# A nanobody against 4-deoxy-L-threo-5-hexosulose-uronate ketol-isomerase

The binder, a nanobody, covers a surface of strands and loops on a TACK group 4-deoxy-L-threo-5-hexosulose-uronate ketol-isomerase. The strands offer hydrophobic side chains and an arginine, while a neighbouring loop is rich in acidic residues.

Target sequence: MRGRLIRARETRNALERLFATGDFALYHVRARRGEKYSMEAAEYERIVFSTDGALIVNNELLRVRDMIYTPRDVGLDIQAEGDANIYVAEARGFARSNQFVKRFNDAPKIESGQDCYARTIVVMISEDDPVDRFLAGYTESIGASWTSYPPHRHDGKPEAYIFYGMNPGFGVQLLMDEEGEEAHVVRDGDVVLIERGYHPNVGTSLNGIKFAWIIAAPHGARDLSVEIHPLFRSVPVKMSHLKIKETS

Starting binder sequence: QVQLVETGGGLVQPGGSLRLSCTASGFTFSDSSMNWVRQAPGKGLEWLSRINWNGDSIKYADSVKGRFTISRDNAKNTLYLQMNSLQPDDTAVYFCARGIFPEETGELFSLSWGQGTQVTVSS

In silico complex, binder last:
């Protein structure tokens, strides 16, 4: 299949694996304030974040949508500072680097698209970070708009979309390739694993569509490049934060 | 303040070679992927090559693959581009860039660019 929908559910008492594909896995727990969770050091790099409550992870305060990166051979100690949906992504790491926190409020924010596909892309963990596998961020539509649009693909780089902040609305996630098309209604807490094909989405007028995205690229292929669907190559894309050469 | 300064451009005959350098300051160079891009007269920006933070992942555009070699020296905060077998179509201003390609746009996005260095390939 092109990917699969993992329905939101209350996971209590332990970080539970939502999916595994190769060495890329995503874990979740719905924690109450004060609850603690841990993961042992292993050959994995990891990202930890929460969509709705603050955390302390390895003695670092994370506010909502902040992310912490840990390289291979670093364990996790996680404490919920409020009721929180805690997510942990892991993939095999190779280089020794340092743990770091990315603050949502400090991350580059790109207003992209126009008309019915206007959205904000928040780049949290990027090619500008000393990371082996992960690229990560958030996308939020501006109004009832398409995102992940023009439709694009990056086969061989599995990606997870983790939906939040749409209630009482919802979205539709498409998964499309040469063999067929799927459409999934998505609500807060739903996760879509994307393994191949084009994956545009759209939200309702109530709160649009909002999600965290995490890519676990193969070692040596970590970049955000995509292949645009041929029929959509002429769709204009407006960029508000492009830096260009200074001549001064 | 972030600065990227390209040097090493100039006039060269077809088939010749040049080595470009880019000296970086004002950010942690060893944390960042770095790129070379160029702009030929009357054309848009063309991405050429990228090297990741520790140098263990390198990509090239098809137009330069096999002729150009990207490298970096993190101890000297310097990015390099060795250009061989230069042709008149390689005439352009060459920029080093610290940047991110946004997943959803397919367009080049860069946090910082240098001033560029002119490369002219002419008989």
């Amino acid at each position: 299949m092109r990917g699969r929908l993992i329905r939101a559910r209350e996971t209590r008492n332990a970080l539970e694996r939502l999916f595994a594909t190769g060495d890329f896995a995503l874990y979740h727990v719905r924690a109450r304030r004060g609850e603690k969770y841990s993961m042992e050091a292993a050959e994995y790099e990891r990202i930890v974040f929460s969509t709705d409550g603050a955390l302390i992870v390895n003695n670092e305060l994370l506010r909502v949508r902040d992310m912490i990166y840990t390289p291979r051979d670093v364990g996790l100690d996680i404490q919920a500072e409020g009721d929180a949906n805690i997510y942990v992504a892991e993939a095999r790491g190779f280089a020794r680097s340092n743990q770091f926190v990315k603050r949502f409020n400090d991350a580059p924010k790109i207003e992209s698209g126009q008309d019915c596909y206007a959205r904000t892309i928040v780049v949290m963990i990027s090619e500008d970070d000393p990371v082996d596998r992960f690229l990560a961020g958030y996308t939020e539509s501006i109004g009832a708009s398409w995102t992940s649009y023009p439709p694009h693909r990056h086969d061989g780089k599995p990606e997870a979309y983790i939906f939040y902040g749409m209630n009482p609305g919802f979205g539709v996630q498409l998964l499309m390739d040469e063999e067929g098309e799927e459409a999934h209604v998505v609500r807060d807490g739903d996760v879509v694993l994307i393994e191949r094909g084009y994956h545009p989405n759209v939200g309702t007028s109530l709160n649009g569509i909002k999600f965290a995205w995490i890519i676990a690229a193969p070692h040596g292929a970590r970049d955000l490049s995509v292949e645009i669907h041929p029929l959509f190559r002429s769709v204009p894309v407006k960029m508000s934060h492009l830096k260009i050469k200074e001549t001064s | 303040q972030v600065q990227l300064v390209e040097t090493g451009g100039g006039l060269v005959q077809p088939g010749g070679s040049l080595r470009l350098s880019c000296t970086a300051s004002g950010f942690t160079f060893s944390d960042s992927s770095m790129n070379w891009v160029r702009q030929a007269p009357g054309k848009g920006l063309e991405w050429l090559s990228r090297i990741n933070w520790n140098g263990d992942s390198i990509k090239y555009a098809d137009s330069v693959k096999g002729r150009f070699t990207i490298s970096r020296d993190n101890a000297k905060n310097t990015l390099y581009l060795q250009m061989n077998s230069l042709q008149p179509d390689d005439t352009a201003v060459y920029f080093c860039a610290r940047g991110i390609f946004p997943e959803e746009t397919g367009e080049l996005f860069s946090l910082s660019w240098g001033q560029g260095t002119q490369v002219t390939v002419s008989s």

All structures and binding effects described here are computed predictions rather than measurements. Numbering runs sequentially along each chain, not by an antibody scheme, and residues belong to the binder unless marked as the target's.

## CDR3 and its neighbouring loops

Does the D31N/E104D variant represent an improvement in binding over the starting design?

Prediction: No, a regression. In the starting design, D31 in CDR1 rests against target P130, while E104 in CDR3 forms a salt bridge with target R119 and touches target I121, S148 and H152. The variant cannot be placed reliably. The shorter aspartate may struggle to reach the arginine, but either replacement could be responsible. Neither is kept.

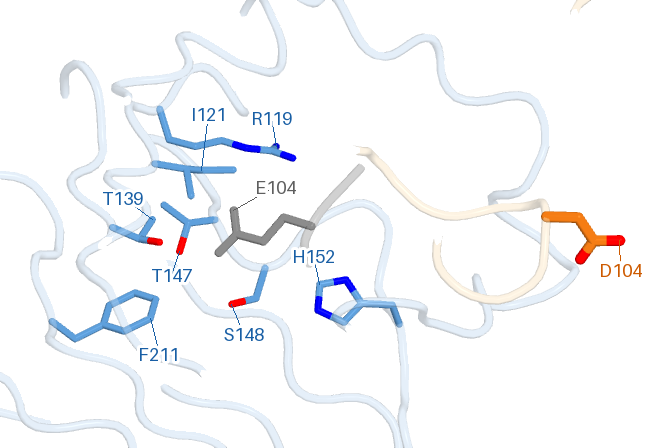
E104D laid onto the earlier pose near target R119, I121 and H152, with the old side chain gray, the new one orange and target residues blue. Each close-up shows one of several predicted models, with close polar atoms joined by dashes; the discussion ignores those that don't recur across predictions.

True or false: E103P/F109V strengthens binding to the target.

Prediction: True, binding improves. In CDR3, E103 only grazes target L224 and V226, whereas proline settles against target I121 and W213. The smaller V109 trades contacts with target I110 and L242 for target H241. Proline's nonpolar ring plausibly suits its hydrophobic neighbours and stiffens the loop, although the two contributions cannot be separated. Both replacements carry forward.

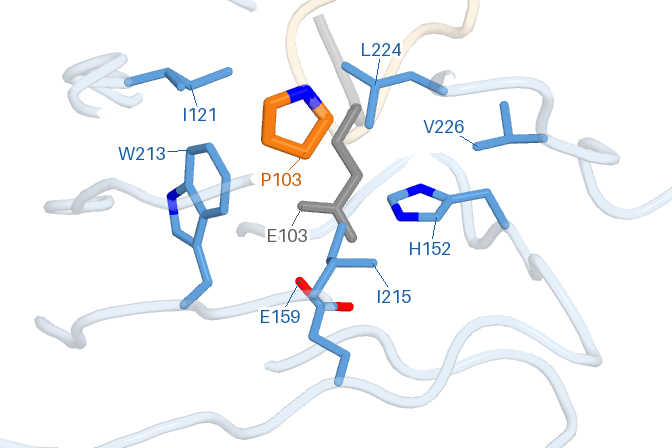
E103P with target I121, W213, L224 and V226.

What consequence does I100M/S110D have for binding?

Prediction: Binding becomes far weaker. Before these CDR3 replacements, I100 lies against target V123, and S110 skims target L242 and I244. No dependable pose emerges afterwards. Flexible methionine may fit less snugly than isoleucine, and aspartate may bring a charge too near hydrophobic side chains. The pair is dropped.

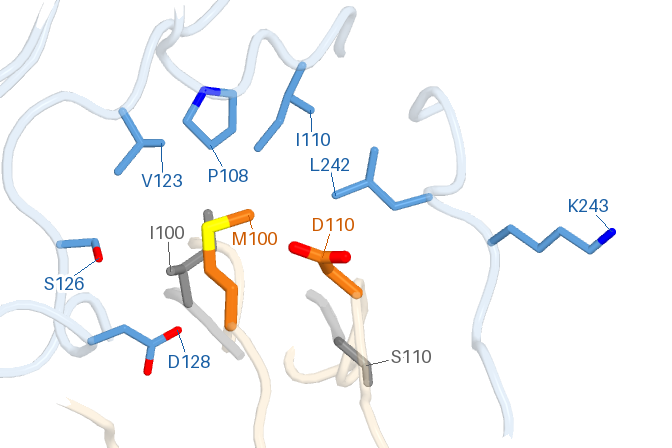
I100M/S110D with target V123, S126, L242 and K243.

In deciding which designs to keep, should we expect I100H/E107D to bind worse than the best design so far?

Prediction: Yes, far worse, so it is discarded. Its placement on the target is uncertain. Since E107 in CDR3 has no consistent target contact at this stage, the likelier cause is a polar histidine ring where isoleucine meets target V123.

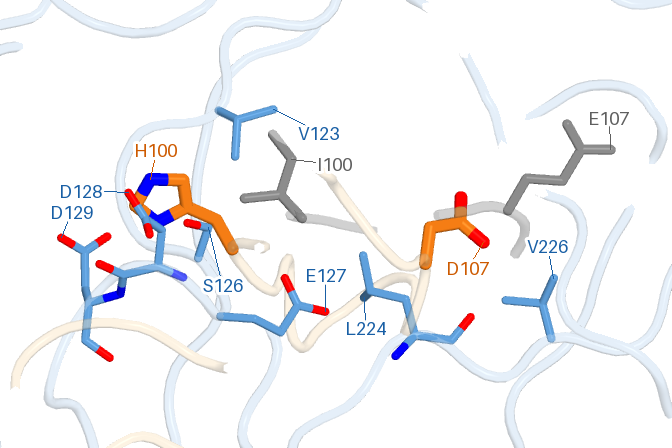
I100H/E107D laid onto the earlier pose, with target V123, S126 and L224.

Would S33R/D56Q bind less well than the best design so far?

Prediction: Yes, much less well. S33 in CDR1 nestles against target E127 and hydrogen-bonds to its backbone. D56 in CDR2 hydrogen-bonds to target H219 but lies near the like charge of target D132. The variant has no reliable pose and is set aside. Glutamine should relieve the repulsion, but arginine may be too bulky for serine's close approach.

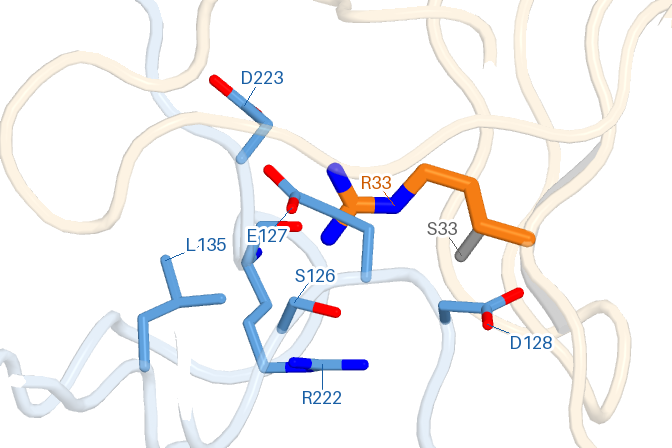
S33R laid onto the earlier pose, with target E127, D128 and R222.

Does P103T improve on the best design so far?

Prediction: No, it is a large regression. Proline contacts target I121 and W213, while the threonine variant cannot be positioned with confidence. This lone replacement shows that position 103 matters, probably through the ring's packing, its restraint of the backbone, or both. P103 stays.

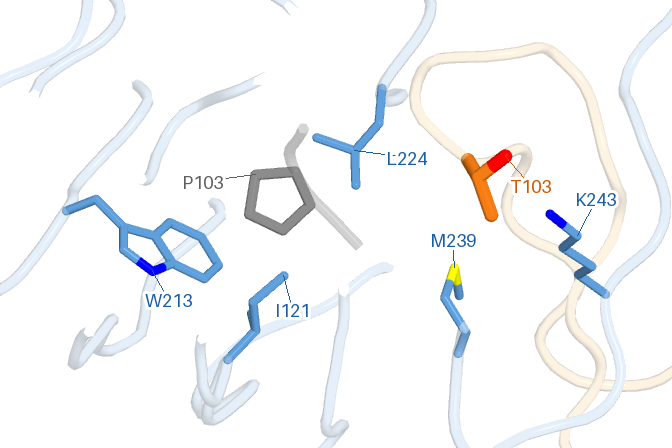
P103T laid onto the earlier pose, with target I121, W213 and L224.

True or false: I100L/P102F strengthens binding to the target.

Prediction: False; binding gets far weaker. In CDR3, I100 and P102 cover target strand residues V123 and I110, respectively. Both replacements are hydrophobic, yet no trustworthy pose results. Shape may therefore matter: leucine branches differently from isoleucine, and phenylalanine adds bulk while removing proline's constraint. Neither is adopted.

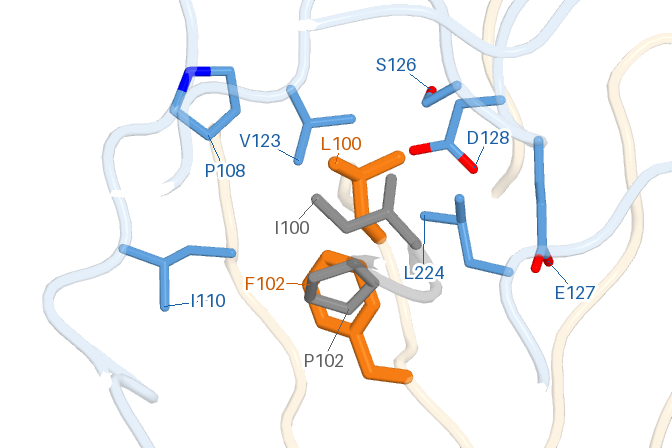
I100L/P102F with target P108, I110 and V123.

What consequence does D31N/E104D have for binding when added to the design carrying E103P/F109V?

Prediction: Binding becomes stronger. N31 still rests on target P130. D104 keeps the salt bridge to target R119 and the contact with target I121. It leaves target S148, but hydrogen-bonds to target S112, touches target M239 and makes a backbone hydrogen bond to target H152. Framework residues L45 and E46 gain contacts with target L242 and T247, while D56 loses its bond to target H219.

The same pair is predicted to weaken the starting design, so E103P/F109V may position CDR3 to suit the shorter acid. Both replacements carry forward.

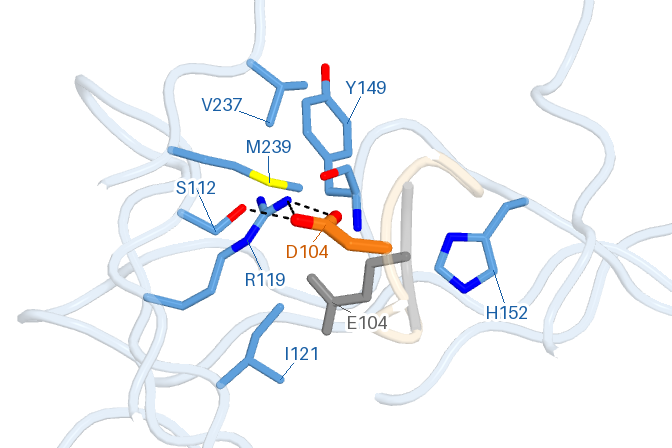
E104D with target S112, R119, H152 and M239.

## Contacts with the target's C-terminal loops

Should we expect R50K to bind worse than the best design so far?

Prediction: No, it should bind better. This CDR2 position gives up a salt bridge with target D223; lysine instead lies along target E127 and hydrogen-bonds to the backbone of target R222. Elsewhere, I100 gains contact with target P108, while E46 and D104 lose target T247 and M239, respectively. The slimmer positive group may fit better between these loops. K50 is kept.

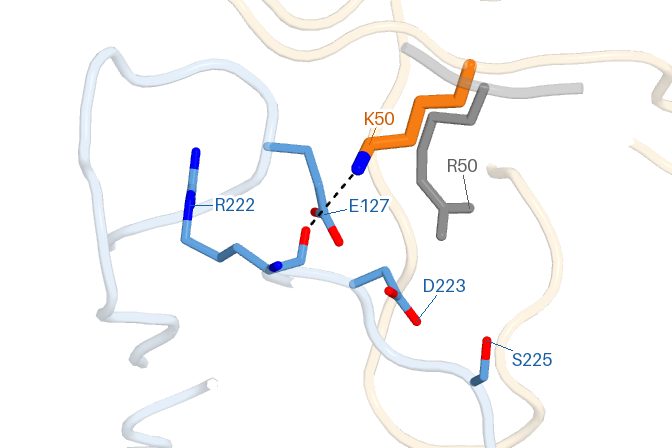
R50K with target E127, R222 and D223.

Would S110A bind less well than the best design so far?

Prediction: No, it would bind better. Serine only brushes target L242 and I244, whereas alanine's backbone hydrogen-bonds to that of target L242. W53 also gains contact with target V131. Removing a hydroxyl beside hydrophobic residues may let the two backbones approach. A110 carries forward.

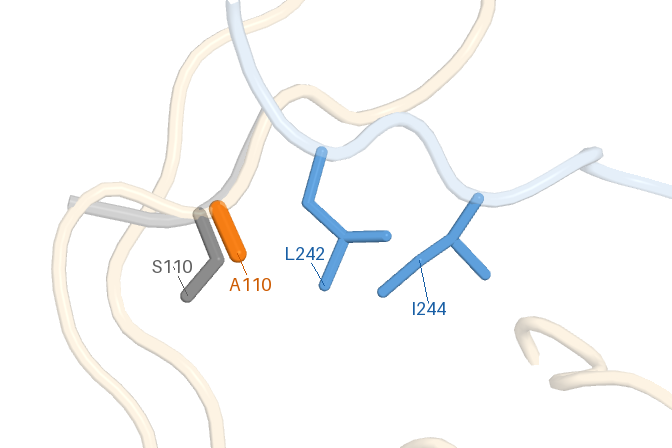
S110A with target L242 and I244.

## Around the target's acidic loop

Does S32Q represent an improvement in binding?

Prediction: No, a large regression. S32 in CDR1 sits against target D128 and hydrogen-bonds to it. The glutamine variant yields no convincing pose and is dropped. Glutamine can also donate hydrogen bonds, but is probably too long for this spot.

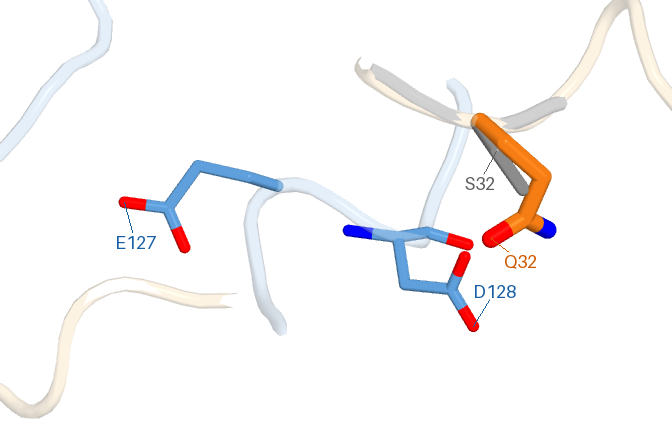
S32Q laid onto the earlier pose, with target E127 and D128.

True or false: S32N strengthens binding to the target.

Prediction: False; binding gets much weaker. Asparagine loses serine's hydrogen bond and makes only glancing contact with target E127 and D128. L111 also loses contact with target D128. That both amides fare poorly suggests a need for a small hydroxyl-bearing side chain, and S32 stays.

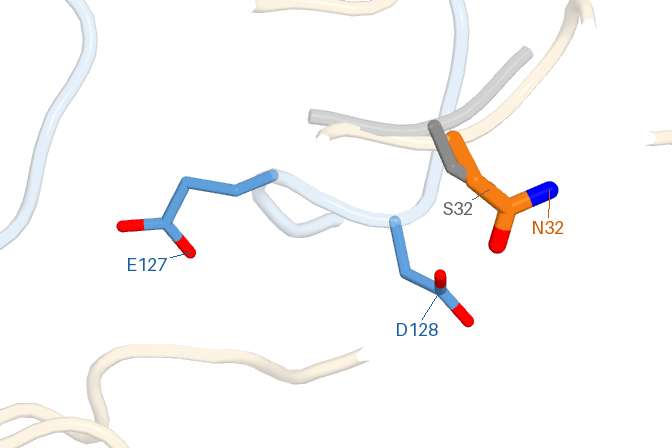
S32N with target E127 and D128.

## CDR2 and CDR3 contacts

What consequence does W53V/D56H have for binding?

Prediction: Binding becomes far weaker. W53 in CDR2 spans target A95, P130 and V131, hydrogen-bonding to the backbone of the last; valine touches target D128 instead. H56 removes the like charge near target D132 but finds no lasting partner. N31, S32 and S33 each lose a hydrogen bond to the acidic loop, although S33 and E46 gain bonds to target D128 and T247, respectively. Losing the broad tryptophan ring may unsettle CDR1, though histidine could contribute. Neither replacement is kept.

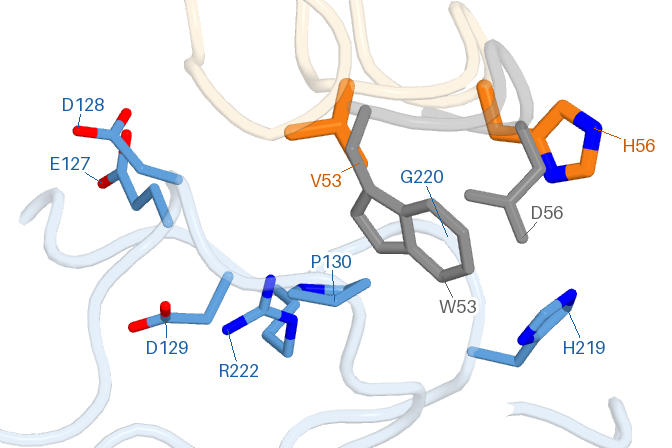
W53V/D56H with target D128, P130 and H219.

Should we expect S57H/P103N to bind worse than the best design so far?

Prediction: Yes, far worse. H57 in CDR2 preserves serine's contact with target G220, including the hydrogen bond to its backbone. N103 still touches target W213 and gains a hydrogen bond to target E159, but loses proline's contacts with target I121 and L224 and the backbone bond to target H152. The salt bridge from K59 to target D223 also disappears, as do contacts from W53 to target V131 and T105 to target I228. Together with P103T, this points to losing proline as the likelier cause. The pair is discarded.

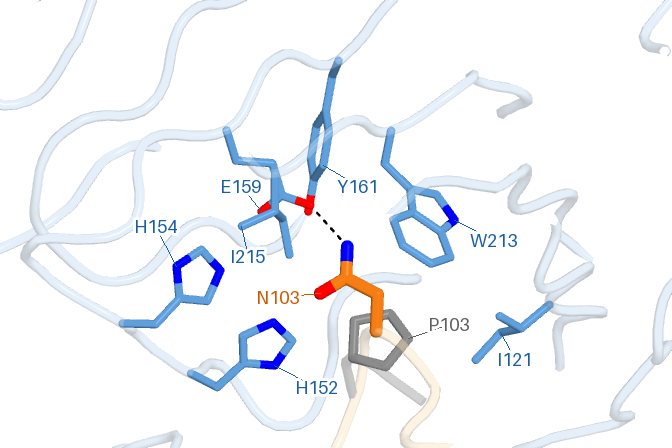
P103N with target I121, H152, E159 and W213.

## The whole interface

The best design overall carries D31N/R50K/E103P/E104D/F109V/S110A and is predicted to bind far better than the start, with a confidently modelled interface.

Final binder sequence: QVQLVETGGGLVQPGGSLRLSCTASGFTFSNSSMNWVRQAPGKGLEWLSKINWNGDSIKYADSVKGRFTISRDNAKNTLYLQMNSLQPDDTAVYFCARGIFPPDTGELVALSWGQGTQVTVSS

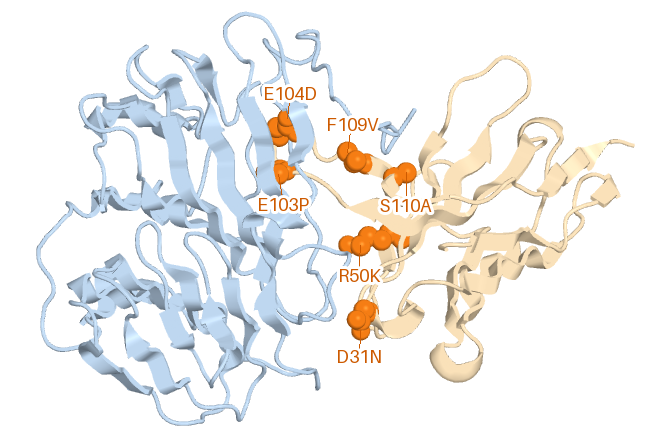
The final complex, with the target pale blue, the binder pale orange and side chains that differ from the start as orange spheres.

Over the target's strands, the predictions favor compact, nonpolar CDR3 residues: I100 against target V123, P102 against target I110 and, most clearly, P103 against target I121 and W213. An acid at position 104 pairs with target R119, although D31N/E104D is favored only once E103P/F109V is present.

Along the target's loops, they favor small serines at 32 and 33, broad tryptophan at 53, lysine at 50 and alanine at 110, many of them bonding to the target's backbone. They argue against enlarging S32 or putting polar residues at 103. Less certainly, because the evidence comes from paired replacements, they also argue against enlarging S33 or P102, reshaping I100 and shrinking W53.